The target is the UPF0102 protein O6P33_00040 from Gammaproteobacteria.

Target sequence: MRRRLTKHLKIGKAAEQHALNHLKKSGLSIITQNWSCRFGEIDLIMLEQETVVFVEVRYRKNTHFGGALDSINQAKRDKLVRTAEVFLNEYPQWLEHSCRFDVITAQPCTAQVFNLDWIQDAFET

Starting nanobody, numbered sequentially along the chain: EVQLVESGGGLVQPGGSLTLSCAASGSTSGLSFMAWYRQAPGKKRELVAGIYRDGDADYMDSVKGRFTISRDNAKNSVYLQMNSLRAEDTAVYYCTAMQFLASSSRYAGYWGQGTLVTVSS

Here is the predicted structure of the unmutated complex.
């Protein structure tokens, strides 16, 4: 891979680290990060008191939704939920905890400085 | 409260076939991921195959092409068709299910008692 792709991966990791630091300042502790299985990946798995929080971090220069956004969002939600369920099945010490799914959108404002939009309980239906 | 009842285990010769069945009963609203695990004596429990409500499934590498997981949502049942069985497949097989409890926003996990599969030459 070219150095330019490595830079893009570093920017995505910087956005995740920024989100992690923000969540820690808000009182959450980390359970794990970048957890994956065959169904997908979860960027951050955090603990807020007794609640397991599954966090999707999105790096976007802008956030916009078109006419198919609900179907795109539903597919993303389904994949994240499936991955979280495998995590809980593999690590049953976290069963019986409340859980929720959060989304953090990281928008760059200067090099490696991000504006964060934290949507708690983003998959509530 | 969900109960999982397994059946179909037994003694079979290498190359043979078995079908494991698991029926979920009780308060089954919110059942999502269902799976088969297995555990041989002295070994760690391992995920054999899992299936979502929409039929999307995945398998451990050593059983791909030989085992098929399927699901009947109307009966709250999951099945594991095991073909071309080998001695290494000998284990107790456990049905598992995850249930989302919307009232408390938590998952409950359920395990059956297990059914023994013995593949003996």

Every structure and effect described here comes from computational prediction, not from measurement.

The binder's Ser32, in CDR1, hydrogen-bonds to target Glu85, so what does Ser32Lys do? Predicted binding is about the same, and the starting design remains the parent, the best design so far. Despite its complementary charge, the lysine only grazes Glu85, which suggests that the serine's bond is dispensable.

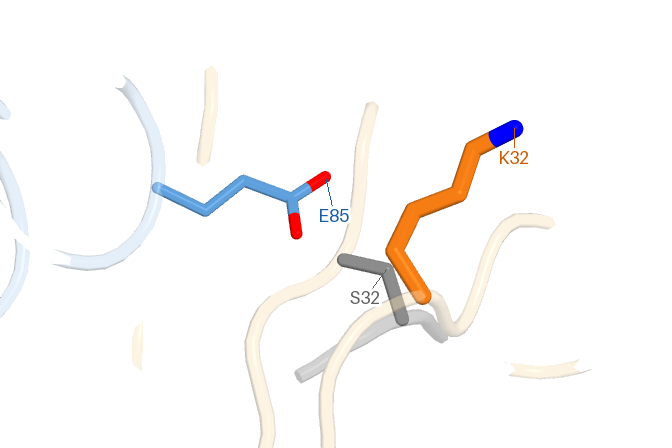
Ser32Lys beside target Glu85, with the old side chain gray, the new one orange and the target blue. In every panel, a dashed line is a polar contact in that particular model; some don't hold up in repeat predictions, and the text doesn't count them.

Phe100, in the binder's CDR3, makes no lasting contact with the target. How does Phe100Trp fare? The calculation favors it, and it becomes the parent. Tryptophan rests against target Cys99, probably because its larger ring reaches farther, although binder contacts with target Arg82, Leu88 and His97 drop away.

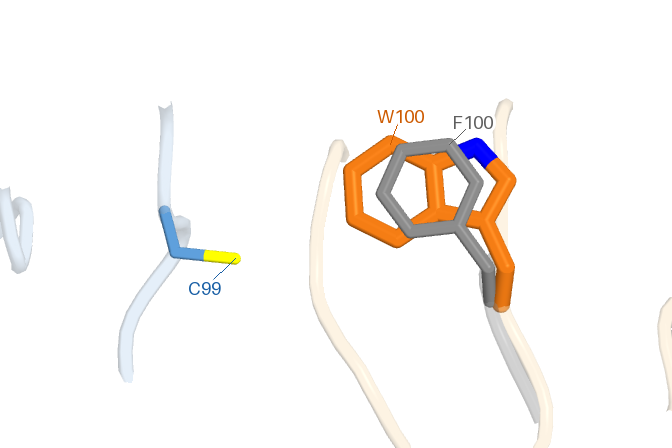
Phe100Trp with target Cys99.

With binder Ser32 still bonded to target Glu85, what follows from Ser32Tyr? Predicted binding is far weaker, and the model cannot place the binder reliably. Since flexible lysine is tolerated here, the rigid ring may be what fails to fit.

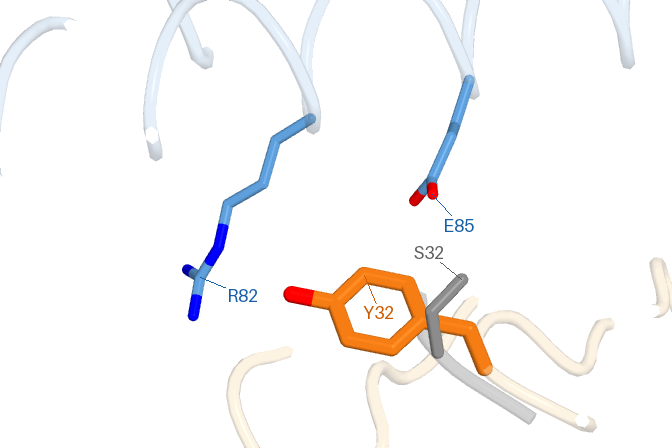
Ser32Tyr with target Arg82 and Glu85.

Ser105 in CDR3 shares a backbone hydrogen bond with Cys99, on a target strand. What is the effect of Ser105Leu? This variant is strongly disfavored by the calculation, and no trustworthy binding arrangement emerges. A bond between backbones does not explain why the side chain matters so much.

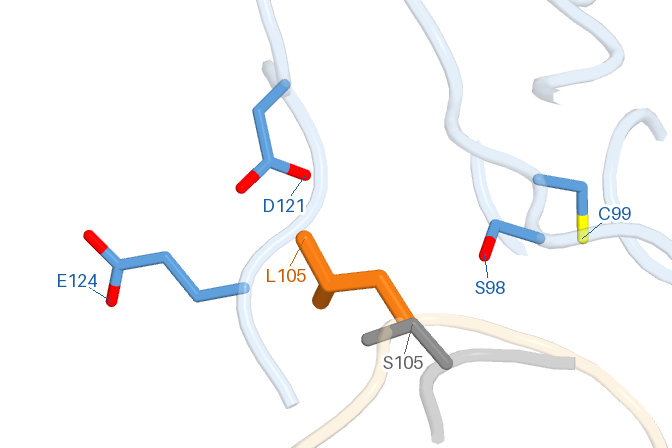
Ser105Leu with target Ser98, Cys99, Asp121 and Glu124.

In CDR1, Phe33 lies against target Phe39, Glu85 and Val86, its backbone bonding to Glu85, while Tyr52 in CDR2 only brushes target Arg82 and Glu85. What comes of Phe33Leu + Tyr52Trp? Predicted binding is stronger, and both edits carry forward. Leu33 keeps the backbone bond and meets target Asn89. Trp52 covers target Phe39, Arg82 and Val86 and hydrogen-bonds to Glu85, while binder Asp58 gains a salt bridge to target Arg38. Fuller packing against the target helix may explain the gain, but neither edit can be credited alone.

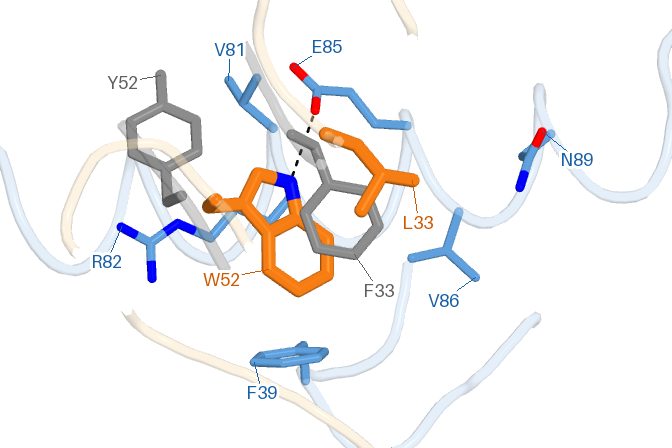
Phe33Leu + Tyr52Trp with target Phe39, Val81, Arg82, Glu85, Val86 and Asn89.

Arg106 in CDR3 leans on target Glu96 and forms a salt bridge with it. Does Arg106Lys make a difference? The calculation finds little to choose between them, so arginine stays. Lysine lies along target His97 and Ser98 instead, perhaps offsetting the lost bridge.

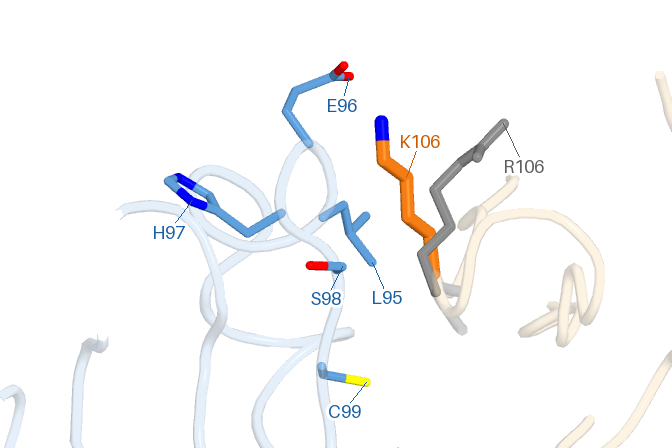
Arg106Lys with target Leu95 through Cys99.

Binder Trp52 contacts target Phe39, Arg82, Glu85 and Val86. Tyr107 in CDR3 nestles among target Glu85, Leu88 and Cys99, hydrogen-bonding to Glu85 and, backbone to backbone, to Glu96. How does Trp52Gln + Tyr107Thr compare with the parent? Its predicted binding is much weaker. The binder shifts, Gln52 touches only target Arg82, and Thr107 makes just a backbone bond to target Cys99. Lost aromatic packing is a plausible cause, though this pair does not separate the two edits.

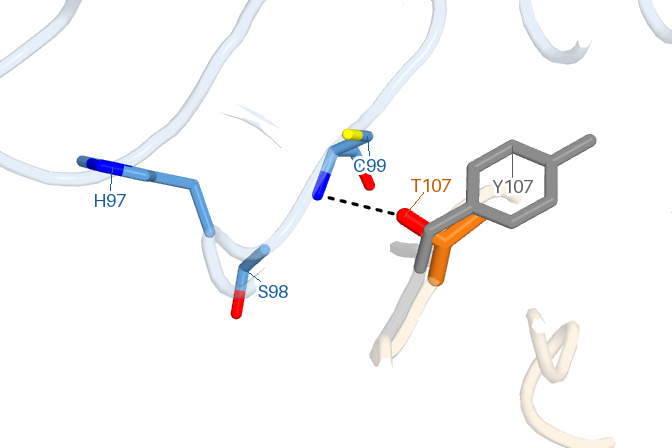
Tyr107Thr with target His97, Ser98 and Cys99, the parent overlaid on the variant's pose.

What about Tyr107Val alone, replacing the ring that sits among target Glu85, Leu88 and Cys99? It is disfavored by the calculation. Valine retains only the Cys99 contact, and binder Trp100 now reaches target Val81 and Glu85. That apparently cannot replace the tyrosine's combination of broad packing and hydrogen bonding.

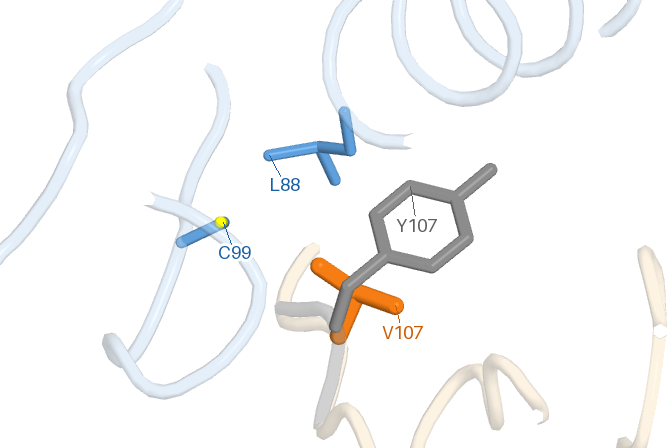
Tyr107Val with target Leu88 and Cys99, the parent overlaid on the variant's pose.

Asp56 in CDR2 forms a salt bridge with target Arg82, and binder Tyr107 contacts target Glu85, Leu88, Glu96 and Cys99. What happens with Asp56Trp + Tyr107Arg? Predicted binding weakens sharply. In a shifted pose, Trp56 meets target Arg38 and Phe39, while Arg107 lies against target Leu88 and Cys99 and bonds to the backbones of Trp94, Leu95 and His97. These contacts seem not to repay the lost links to Arg82 and Glu85, although each edit's share is unknown.

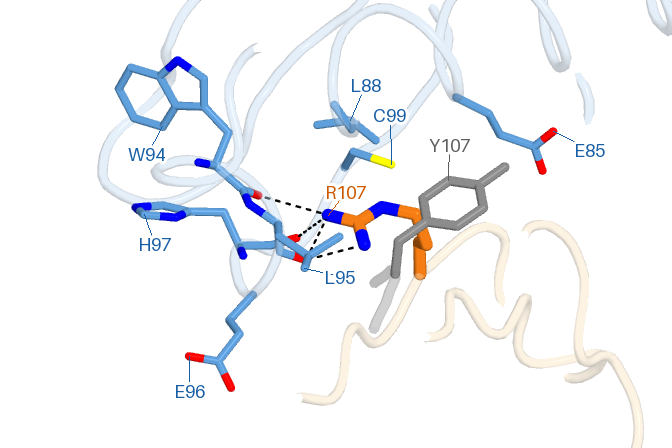
Tyr107Arg with target Glu85, Leu88, Trp94 through His97, and Cys99.

Thr96, at the base of CDR3, scarcely reaches target Asn89. Where does Thr96Leu leave the design? Predicted binding is weaker. Leucine makes no more contact than threonine, and hydrogen bonds from binder Leu33 to target Glu85 and from binder Tyr37 to target Glu90 disappear. The extra bulk may act indirectly, by unsettling its neighbors.

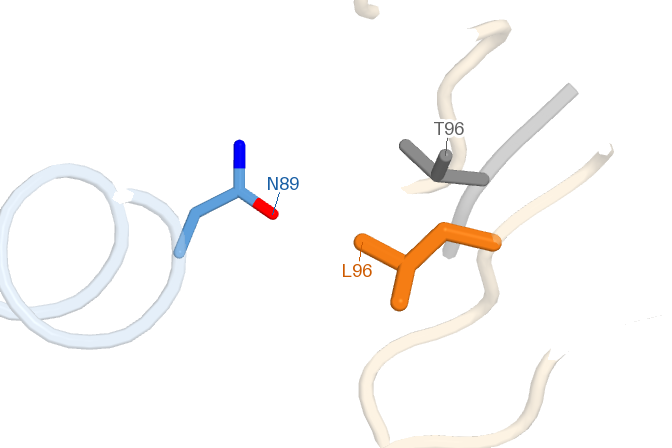
Thr96Leu with target Asn89.

Asp58 in CDR2 touches target Phe39 and pairs with the charge of target Arg38. How is Asp58Tyr received? It comes out roughly level in the calculation and is not kept. The ring settles against target Phe39 and Val86, so nonpolar contact may compensate for the salt bridge.

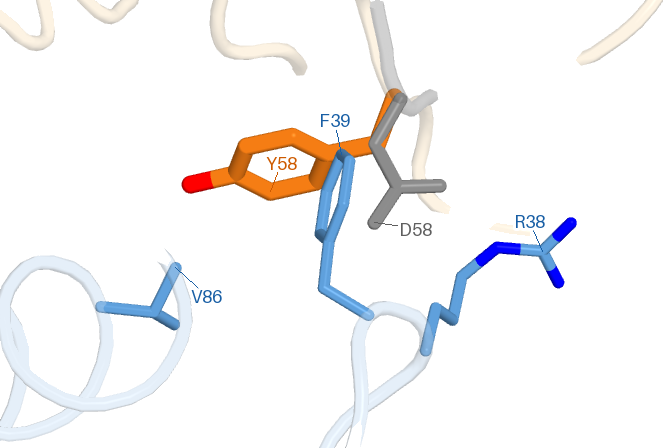
Asp58Tyr with target Arg38, Phe39 and Val86.

Met98 in CDR3 fits against target Leu88, Asn89 and Leu95. What does Met98Glu bring? The calculation heavily disfavors it and yields no dependable pose. A likely reason is the cost of burying a negative charge beside leucines, with the target's acidic Glu85 nearby.

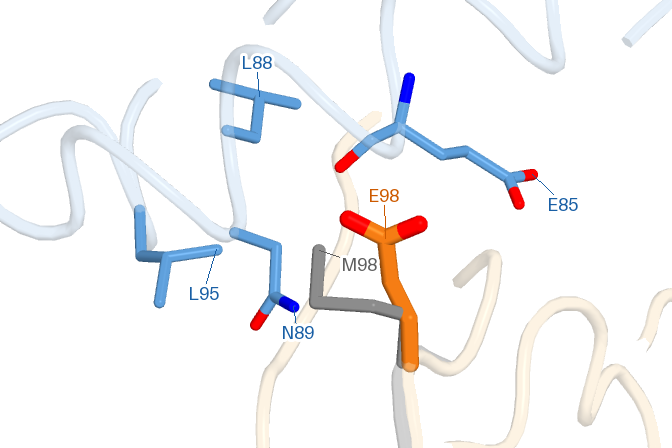
Met98Glu overlaid on the parent's pose, with target Glu85, Leu88, Asn89 and Leu95.

Binder Trp100 rests on target Cys99 and Thr125, while Ala108, also in CDR3, skims target Glu96. How does Trp100Leu + Ala108Asn perform? Predicted binding is weaker than the parent's. Neither new residue holds a steady contact. Loss of the large ring may be responsible, but the asparagine could also contribute.

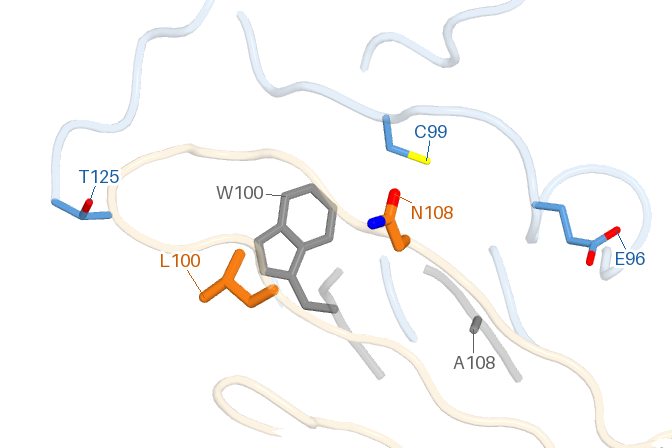
Trp100Leu + Ala108Asn with target Glu96, Cys99 and Thr125.

Asp54 in CDR2 makes a salt bridge to target Arg82, so what does Asp54Thr change? Predicted binding is essentially unchanged, and the parent stands. Threonine hardly touches Arg82, but binder Asp56 still pairs with it, which may make the bridge from position 54 redundant.

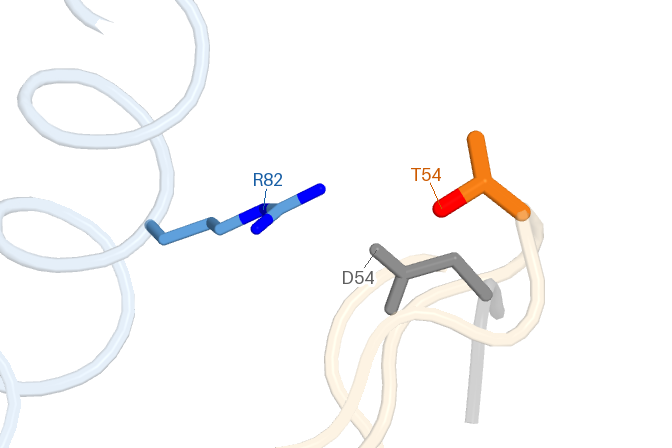
Asp54Thr with target Arg82.

What results from Trp100Gln, at the binder position that contacts target Cys99 and Thr125? The variant is disfavored by the calculation. Glutamine finds no stable partner, although binder Arg106 adds bonds to target Glu96 and Ser98. This single edit supports the idea that the tryptophan's reach matters.

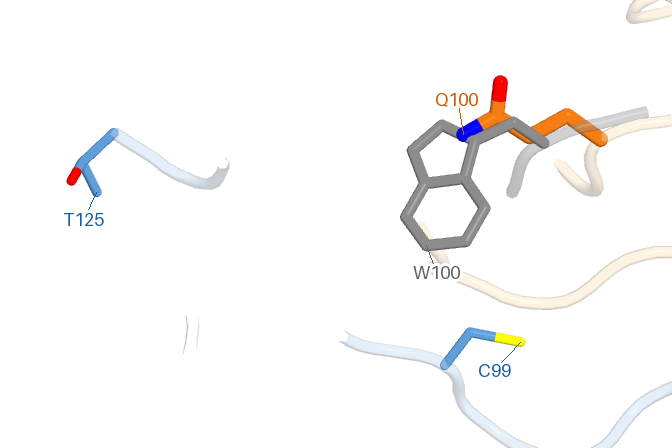
Trp100Gln with target Cys99 and Thr125.

Binder Ser105 still bonds through its backbone to target Cys99. How does Ser105Tyr turn out? Predicted binding holds about steady, and serine is retained. The backbone bond survives, so bulk alone is unlikely to explain the result with leucine, which was also tried on a different parent.

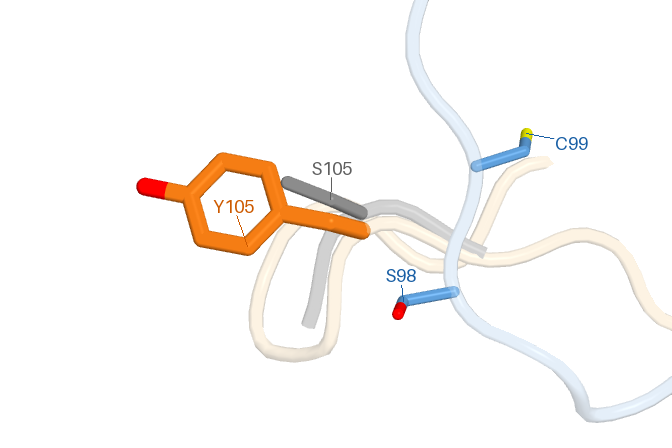
Ser105Tyr with target Ser98 and Cys99.

Binder Trp52 covers target Phe39, Arg82 and Val86 and hydrogen-bonds to Glu85. What is the effect of Trp52Gly? Predicted binding is stronger, and this variant becomes the parent. Glycine barely reaches Arg82, but binder Leu33 now lies against that arginine, and binder Asp58 moves its salt bridge there from target Arg38. Binder Asp54 loses its own bridge and sits near the like charge of target Asp78. Removing the ring may let its neighbors settle better, though the contacts do not clearly explain the gain.

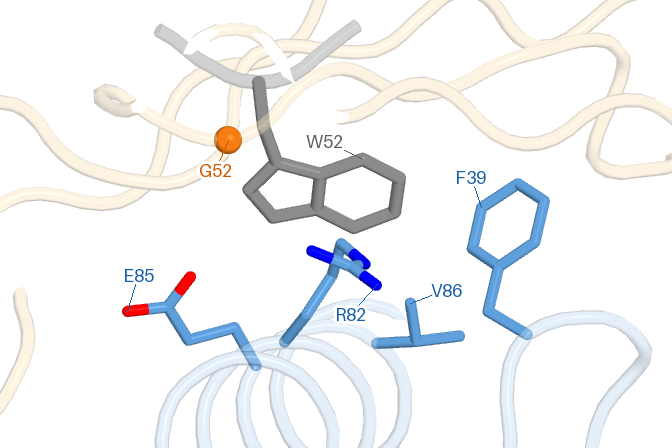
Trp52Gly with target Phe39, Arg82, Glu85 and Val86.

The best design overall carries Phe33Leu + Tyr52Gly + Phe100Trp. Its interface is modelled with confidence, and its predicted binding is far stronger than that of the start.

Final sequence: EVQLVESGGGLVQPGGSLTLSCAASGSTSGLSLMAWYRQAPGKKRELVAGIGRDGDADYMDSVKGRFTISRDNAKNSVYLQMNSLRAEDTAVYYCTAMQWLASSSRYAGYWGQGTLVTVSS

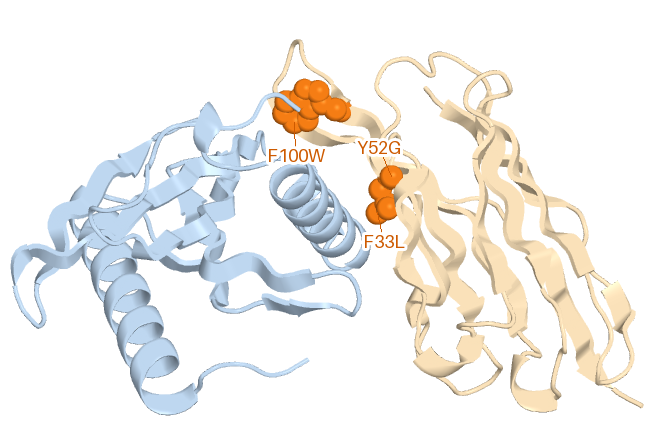
The whole final complex, with the target pale blue, the binder pale orange and the side chains that differ from the start as orange spheres.

Against this target, the predictions favor a CDR3 that lays large, mostly nonpolar side chains across the helix bearing Glu85, Leu88 and Asn89 and the strand bearing Cys99. On the binder, that means tyrosine at 107 for both packing and a hydrogen bond, methionine at 98 and tryptophan at 100, with the backbone of 105 bonded to the target strand.

Around target Arg38, Phe39, Arg82 and Val86, the favored binder combines leucine at 33 with glycine at 52, so a large side chain at 52 is unnecessary. Its Asp58 and framework Asp61 pair with target Arg82 and Arg38 respectively, although the individual salt bridges tested at binder positions 54, 58 and 106 appear replaceable in the Trp52 parent.

The predictions argue against glutamate at binder position 98, tyrosine at 32, leucine at 96 or 105, and smaller replacements for the rings at 100 and 107.